# Side-chain edits in a minibinder against an actinomycete LuxR family regulator

The site on this LuxR family transcriptional regulator from Actinomycetes poses a problem of mixed chemistry. Its strands expose small and aliphatic side chains, while arginines, serines, histidines and glutamates lie among and around them. A binder must cover the nonpolar surface without stranding the polar groups. The starting design is a helical minibinder of 66 residues. All structures and binding effects described here come from computation rather than measurement.

Target sequence: MATALDPLAAGEPAPGYRPGPRFRVHGQDAGARPRGRGTAWSVGQTEGMEPISLDARAGELLERAAVASSGRAAESMHGGHEHALRQTLLALTAGTGLAEHESPGEATLLVLRGHVRLSSGDASWEGRPGDLLTIPDARHALDAVEDSAVLLTVVKHP

Starting binder: MTNREILEEYEKKIISLLENGKKEEAKQALREVAKKAPKEEVEDVAAIWFDFYDIPKSEVERIINQ

Predicted complex (target, then binder):
């Protein structure tokens, strides 16, 4: 099934689109203010906020998957410790996948590399890099058509 | 049985146990498969399934390394 986004990829946002304010605080122009405000933004604590390169981690996990007897590798990117939001990076070699299961919450799947097929009952949906698939509230399975990496996101139902 | 077949068999069992609220039985299945398959690949099974069911990574690591 073709993705709903292909024929309607807009080259420009609709009129009236405004990007949300960045966490950039424009203090009064004190003239001598270095870029320190931009680097020391007051947008919250930076403790534990080092970015994770999903692209780099995906490559590393695919290397692990290639030598694993299962053909898969996985790593939690965010979760545990009473977090409702759970994000797991999953690498799958071609022909491997996740067997049929239910999600314990509301879930999406972001494709970072490759080509996957999500199926539920008689329906299926394919995803390629940059595609976001909404996981159905029903039993579903995931298959890698090519070596693939995906980010699974689940918000647990309370 | 190959390592892949062992991991797939236990994964199906673990998924079913977790979906039925049987966390302690799922932990026991993880302990069993950790004795039969490479520990790193057992960790991957746990990373896929146990985090979603509130079983901490530290407990998973303890189970696998016992």
């Amino acid at each position: 099934m073709a993705t709903a986004l292909d024929p309607l990829a807009a080259g420009e946002p609709a009129p009236g689109y405004r990007p949300g304010p960045r966490f950039r605080v424009h203090g009064q122009d004190a003239g001598a203010r270095p870029r320190g405000r931009g680097t020391a933004w007051s947008v919250g604590q930076t403790e534990g906020m080092e970015p994770i390169s999903l692209d780099a981690r995906a490559g590393e996990l695919l290397e692990r998957a290639a030598v694993a007897s299962s053909g898969r590798a996985a790593e939690s990117m965010h979760g545990g410790h009473e977090h409702a939001l759970r994000q797991t990076l999953l690498a799958l070699t071609a022909g491997t996948g996740l067997a049929e299961h239910e999600s314990p919450g509301e879930a999406t799947l972001l494709v970072l590399r490759g080509h996957v097929r999500l199926s539920s009952g008689d329906a299926s949906w394919e995803g390629r890099p940059g595609d976001l698939l909404t996981i159905p509230d029903a039993r579903h399975a995931l298959d890698a058509v090519e070596d693939s990496a995906v980010l699974l996101t689940v918000v647990k139902h309370p | 049985m190959t390592n892949r077949e062992i991991l797939e068999e236990y994964e199906k069992k673990i998924i079913s146990l977790l979906e039925n609220g049987k966390k302690e039985e799922a932990k026991q299945a993880l302990r069993e498969v950790a004795k039969k398959a490479p520990k790193e690949e057992v960790e991957d099974v746990a990373a896929i399934w146990f985090d979603f069911y509130d079983i901490p990574k530290s407990e998973v690591e303890r189970i696998i390394n016992q």

Each mutant is made from the running best and compared with it. Edits always refer to the binder.

Mutant 1. A47K with I48F ranks worse than the starting design. In helix 3, Ala47 rests against target Ala74, whereas the lysine finds no stable partner. Ile48 packs against target Ala74, Leu90 and Leu98; the phenylalanine gives up Leu90 and reaches Thr88 and Leu152. The binder shifts, and its Glu41 loses hydrogen bonds to target Ser70. Added bulk may be responsible, but the two edits cannot be separated.

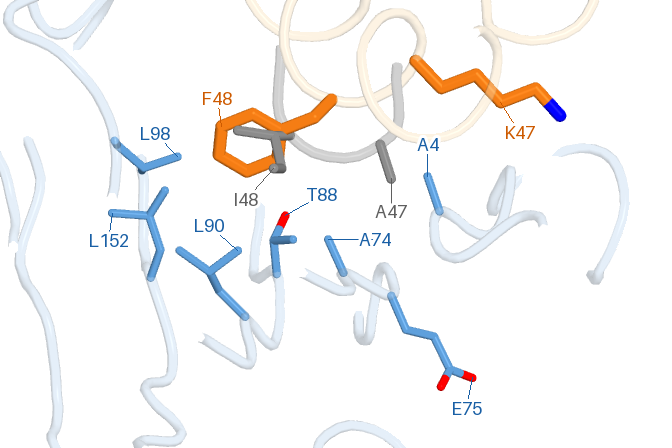
A47K and I48F near target Ala74, Thr88, Leu90, Leu98 and Leu152, with old side chains in gray, new ones in orange and target residues in blue. Throughout, dashed lines are the polar contacts of just the one model drawn; the text follows the consensus of the predictions, so the two can differ.

Mutant 2. For E11K with A47G, the predicted effect is strongly negative. Glu11, in helix 1, forms a salt bridge with target Arg72, and Ala47 touches target Ala74. Neither replacement holds a contact, and the binder adopts a different pose. Charge repulsion from the arginine is a plausible cause, although glycine may also destabilize helix 3.

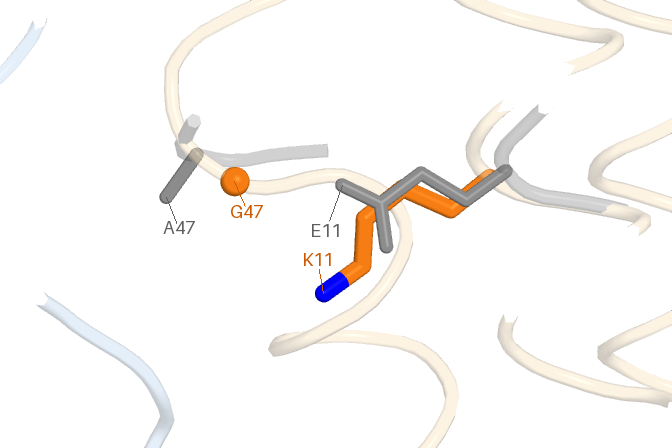
E11K and A47G, with the old binder overlaid on the new pose and no target residue near enough to draw.

Mutant 3. E11V with D44N scores far below the running best. Valine cannot replace the salt bridge to target Arg72. In helix 3, Asp44 pairs with target Arg64, packs against Ala73 and hydrogen bonds to the Ala74 backbone, while the asparagine only grazes this strand. Both edits remove an acid that faces an arginine, which suggests that charge pairing matters here.

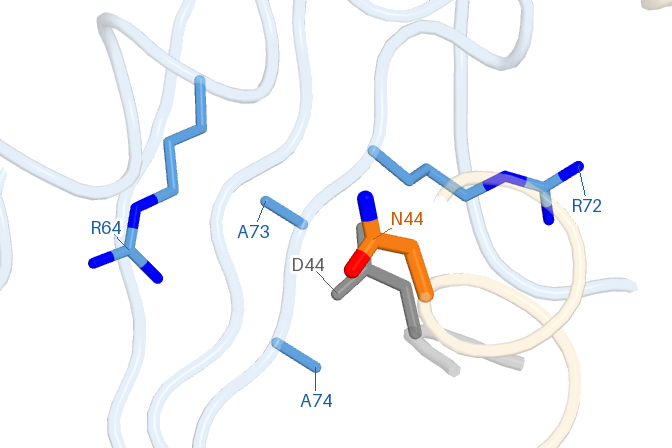
D44N beside target Arg64, Arg72, Ala73 and Ala74.

Mutant 4. E41K with D51N is predicted to weaken binding. Glu41, in helix 3, hydrogen bonds to the backbone and side chains of target Ser69 and Ser70. Lysine cannot accept such bonds and merely leans on Ser69. Further along the helix, Asn51 bonds to target Thr88 in place of the bonds from Asp51 to Gly80 and Arg86. The pose shifts and binder Asp44 parts from target Arg64, so the cost may be spread across the interface.

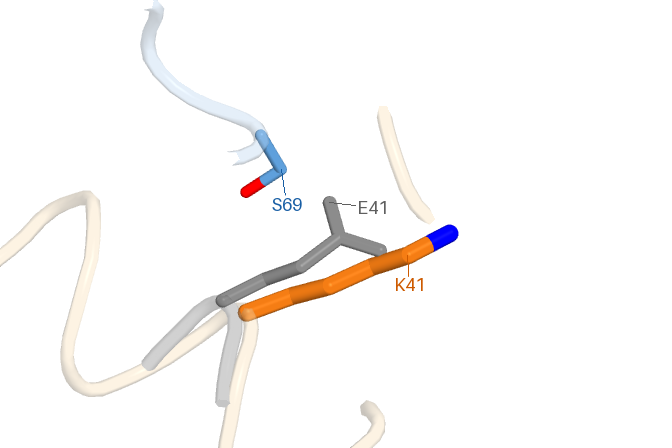
E41K near target Ser69, with the old binder overlaid on the new pose.

Mutant 5. I48L with E61K ranks better and becomes the running best. Leu48 packs against target Thr88 and Leu152 instead of Ala74, Leu90 and Leu98, and binder Phe52 also reaches Leu152. Position 61, in helix 4, has no lasting target contact with either side chain. Leucine may fit this largely nonpolar surface better, though its effect is not isolated. Phe48 reaches Thr88 and Leu152 too, in a mutant that ranks worse, so those contacts alone do not ensure a gain.

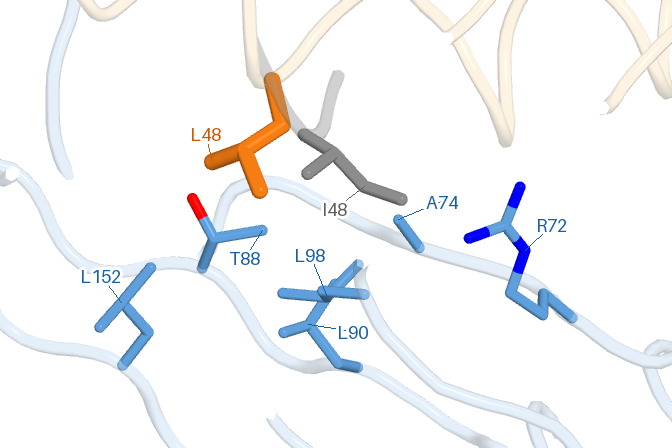
I48L among target Ala74, Thr88, Leu90, Leu98 and Leu152.

Mutant 6. E11K alone is expected to reduce affinity sharply. The salt bridge to target Arg72 disappears, the lysine only brushes target Ser76, and the binder again takes a different pose. Charge reversal at this one position is thus enough for a large predicted loss, suggesting that the Glu11 pairing helps to orient the binder.

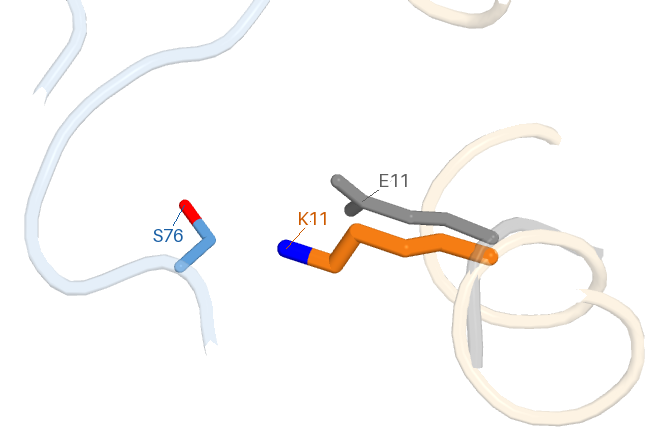
E11K near target Ser76, with the old binder overlaid on the new pose.

Mutant 7. E9F with A47S ranks about level with the running best, and neither edit is kept. Position 9 in helix 1 makes no stable target contact before or after. The same holds for position 47, where the alanine no longer rests on target Ala74 in the running best. Both changes appear to fall outside the working interface.

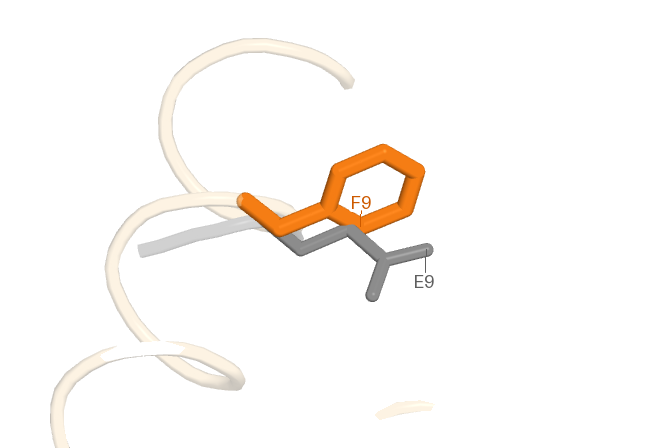
E9F, with no target residue near enough to draw.

Mutant 8. I15V with E19D scores far below the running best. Both edits shorten helix 1 side chains. Position 15 only skims target Glu100 and His101 in either form. Asp19 keeps the salt bridge to target Arg139 but loses the hydrogen bond that Glu19 makes to the Glu102 backbone. Binder Arg4, Leu7 and Lys12 also lose contacts. Charge alone seems insufficient, and the reach of glutamate may help to seat the helix, although I15V could contribute.

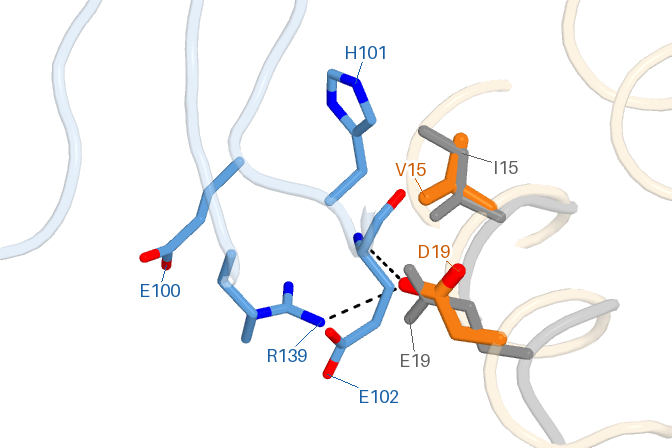
I15V and E19D beside target Glu100, His101, Glu102 and Arg139.

Mutant 9. E19T with V45T is predicted to weaken binding substantially. Thr19 loses both the salt bridge to target Arg139 and the bond to the Glu102 backbone. Position 45, in helix 3, stays in marginal contact with target Ser70 and Arg72, while binder Leu48 comes away from target Leu152. The result again points to a need for a long acid at position 19, without isolating it.

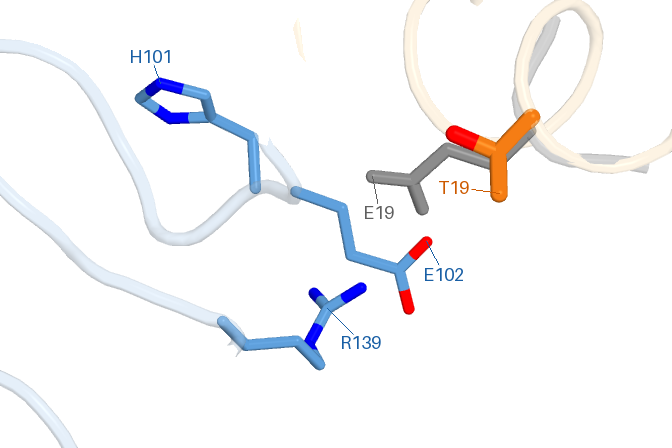
E19T beside target His101, Glu102 and Arg139.

Mutant 10. The predicted effect of Y53K is positive, and the edit is carried forward. At the end of helix 3, Tyr53 makes only glancing contact with target Lys156, whereas the lysine forms a salt bridge with target Glu102. This charge pair probably explains the gain, which comes despite a lost hydrogen bond from binder Arg4 to the target Ser69 backbone.

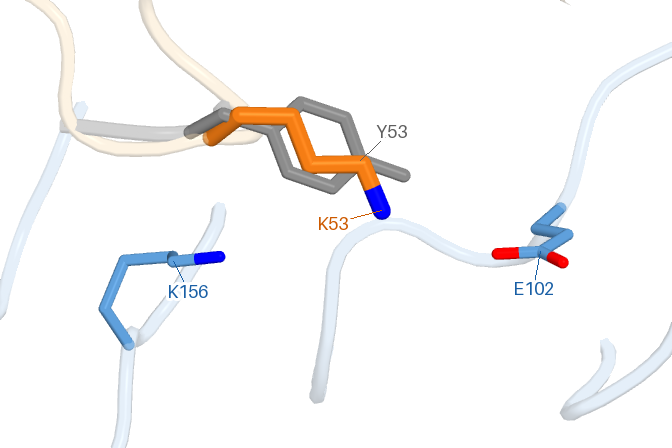
Y53K near target Glu102 and Lys156.

Mutant 11. E40Q with A46L is expected to enhance affinity, and both edits join the running best. Glu40 in helix 3 has by now lost its original salt bridge to target Arg64, and the glutamine packs against that arginine. Position 46 has no stable target contact as alanine or leucine. Binder Glu41 regains a hydrogen bond to target Ser70, and binder Lys57 meets target Gly80. Helix 3 may sit better overall, but neither edit can take sole credit.

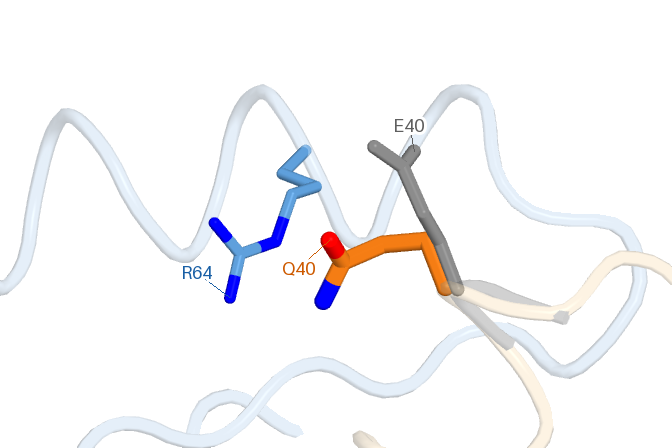
E40Q beside target Arg64.

Mutant 12. R4L leaves predicted binding essentially unchanged and is not adopted. Near the start of helix 1, Arg4 lies against target Ser70, and the leucine lies against Ser69 instead. Binder Glu41 loses its bonds to both serine side chains, while Val45 gains a backbone bond to target Arg72. Position 4 appears not to need its charge.

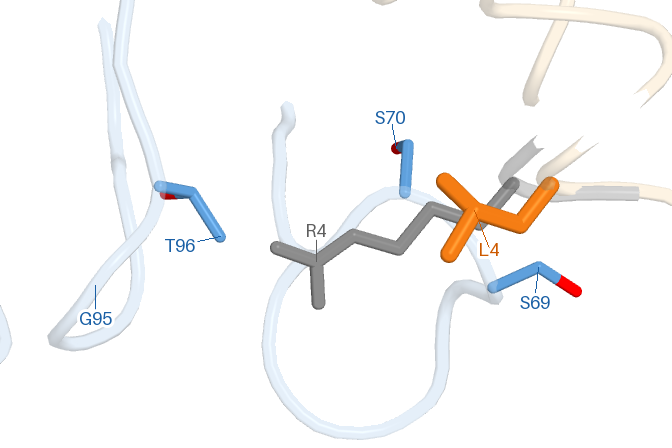
R4L near target Ser69, Ser70, Gly95 and Thr96.

Mutant 13. E11Q with D54Y ranks far worse. Gln11 still hydrogen bonds to target Arg72 but offers no countercharge. In the loop after helix 3, Tyr54 trades the salt bridge between Asp54 and target Arg86 for a hydrogen bond to Glu102, and binder Phe52 loses its backbone bond to target Lys156. Neutral hydrogen bonds seem a poor substitute for these charge pairs, though the share of each edit is unknown.

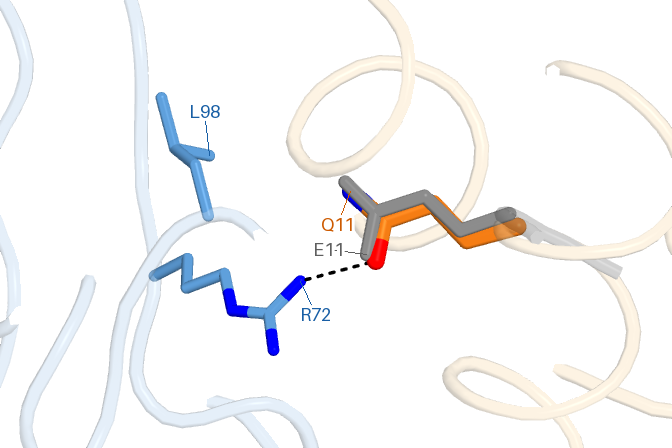
E11Q beside target Arg72 and Leu98.

Mutant 14. For E11W with K53N, the predicted effect is strongly negative. Trp11 packs against target Leu98, Ala99 and His101 but abandons the salt bridge to Arg72. Asn53 loses the pairing with target Glu102 and gains nothing. The new aromatic packing apparently cannot offset the lost charge pairs.

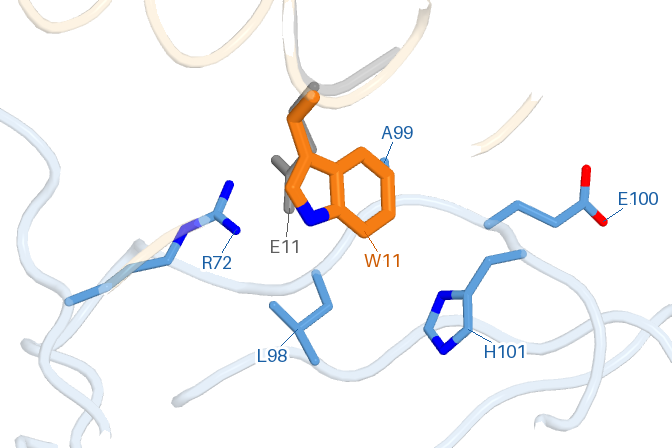
E11W among target Arg72, Leu98, Ala99, Glu100 and His101.

Mutant 15. R4M with L48K scores below the running best. Met4 only grazes target Ser69 and Ser70, where Arg4 packs against the latter. Lys48 leaves target Thr88 and Leu152 for Leu98 and brings its positive charge close to Arg72. Because position 4 tolerates leucine, the likelier cause is the lysine, poorly suited to a nonpolar surface bordered by an arginine.

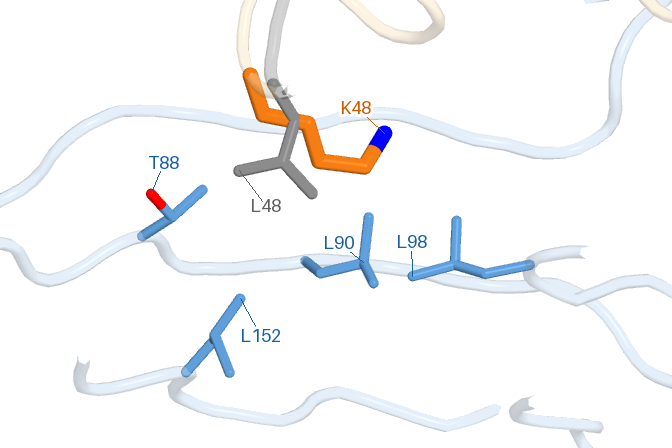
L48K among target Thr88, Leu90, Leu98 and Leu152.

Mutant 16. The predicted effect of W49S is about neutral, and the running best keeps its tryptophan. Trp49, in helix 3, covers target Leu98 and His101, and the serine holds no contact. Binder Glu11 and Ile15 gain contacts with target Ala99, which may compensate. A large side chain at the interface is therefore not necessarily essential.

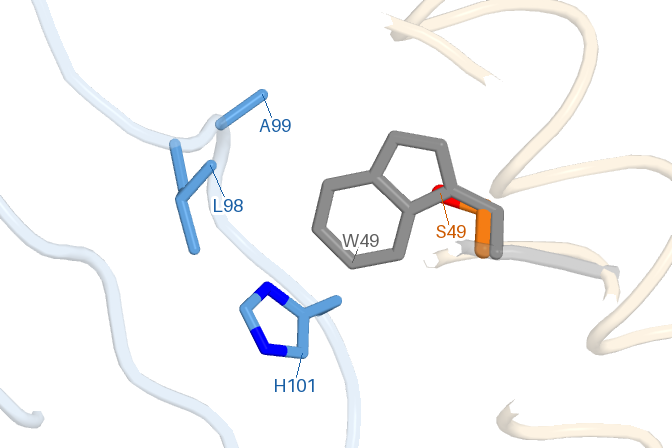
W49S near target Leu98, Ala99 and His101.

Mutant 17. P56E scores about the same as the running best and is not retained. Pro56, in the loop before helix 4, rests against target His81. The glutamate keeps that contact and adds a hydrogen bond, while binder Lys57 leaves target Gly80 and Glu41 loses a bond to target Ser70. These small changes may cancel.

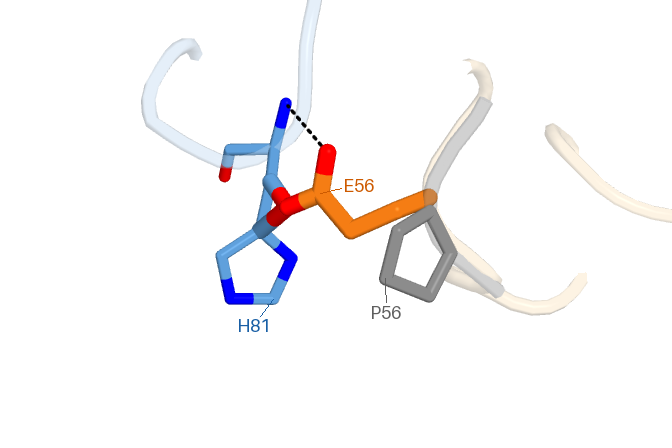
P56E beside target His81.

The best design overall is mutant 11, which carries E40Q, A46L, I48L, Y53K and E61K. It ranks far better than the starting design, and its interface is predicted with confidence.

Final binder: MTNREILEEYEKKIISLLENGKKEEAKQALREVAKKAPKQEVEDVLALWFDFKDIPKSEVKRIINQ

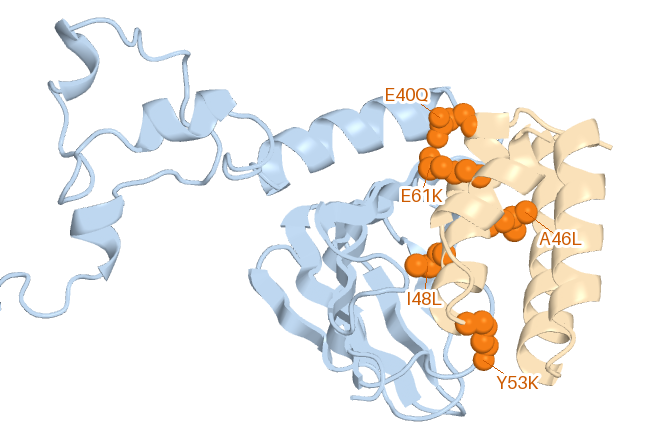
The final complex, with the target in pale blue, the binder in pale orange and side chains that differ from the start as orange spheres.

For this target, the predictions favor a nonpolar center surrounded by matched charges. The clearest preference is for binder Glu11 opposite target Arg72, since every mutant that replaces it ranks far worse. Lys53 opposite target Glu102 is the only gain traced to a single edit. Paired edits also support keeping binder Glu19 at target Arg139 and the Glu102 backbone, Asp44 at Arg64, Asp51 and Asp54 at Arg86, and Glu41 at the Ser69 and Ser70 loop. In the center, the favored design places Leu48 against target Thr88 and Leu152, with binder Phe52 against Pro104 and Leu152. Binder positions 4, 9, 47, 49 and 56 tolerate at least some substitutions. The predictions argue against positive charge near target Arg72, against neutralizing or shortening the acids that pair with arginines and, less firmly, against an aromatic or charged side chain at position 48.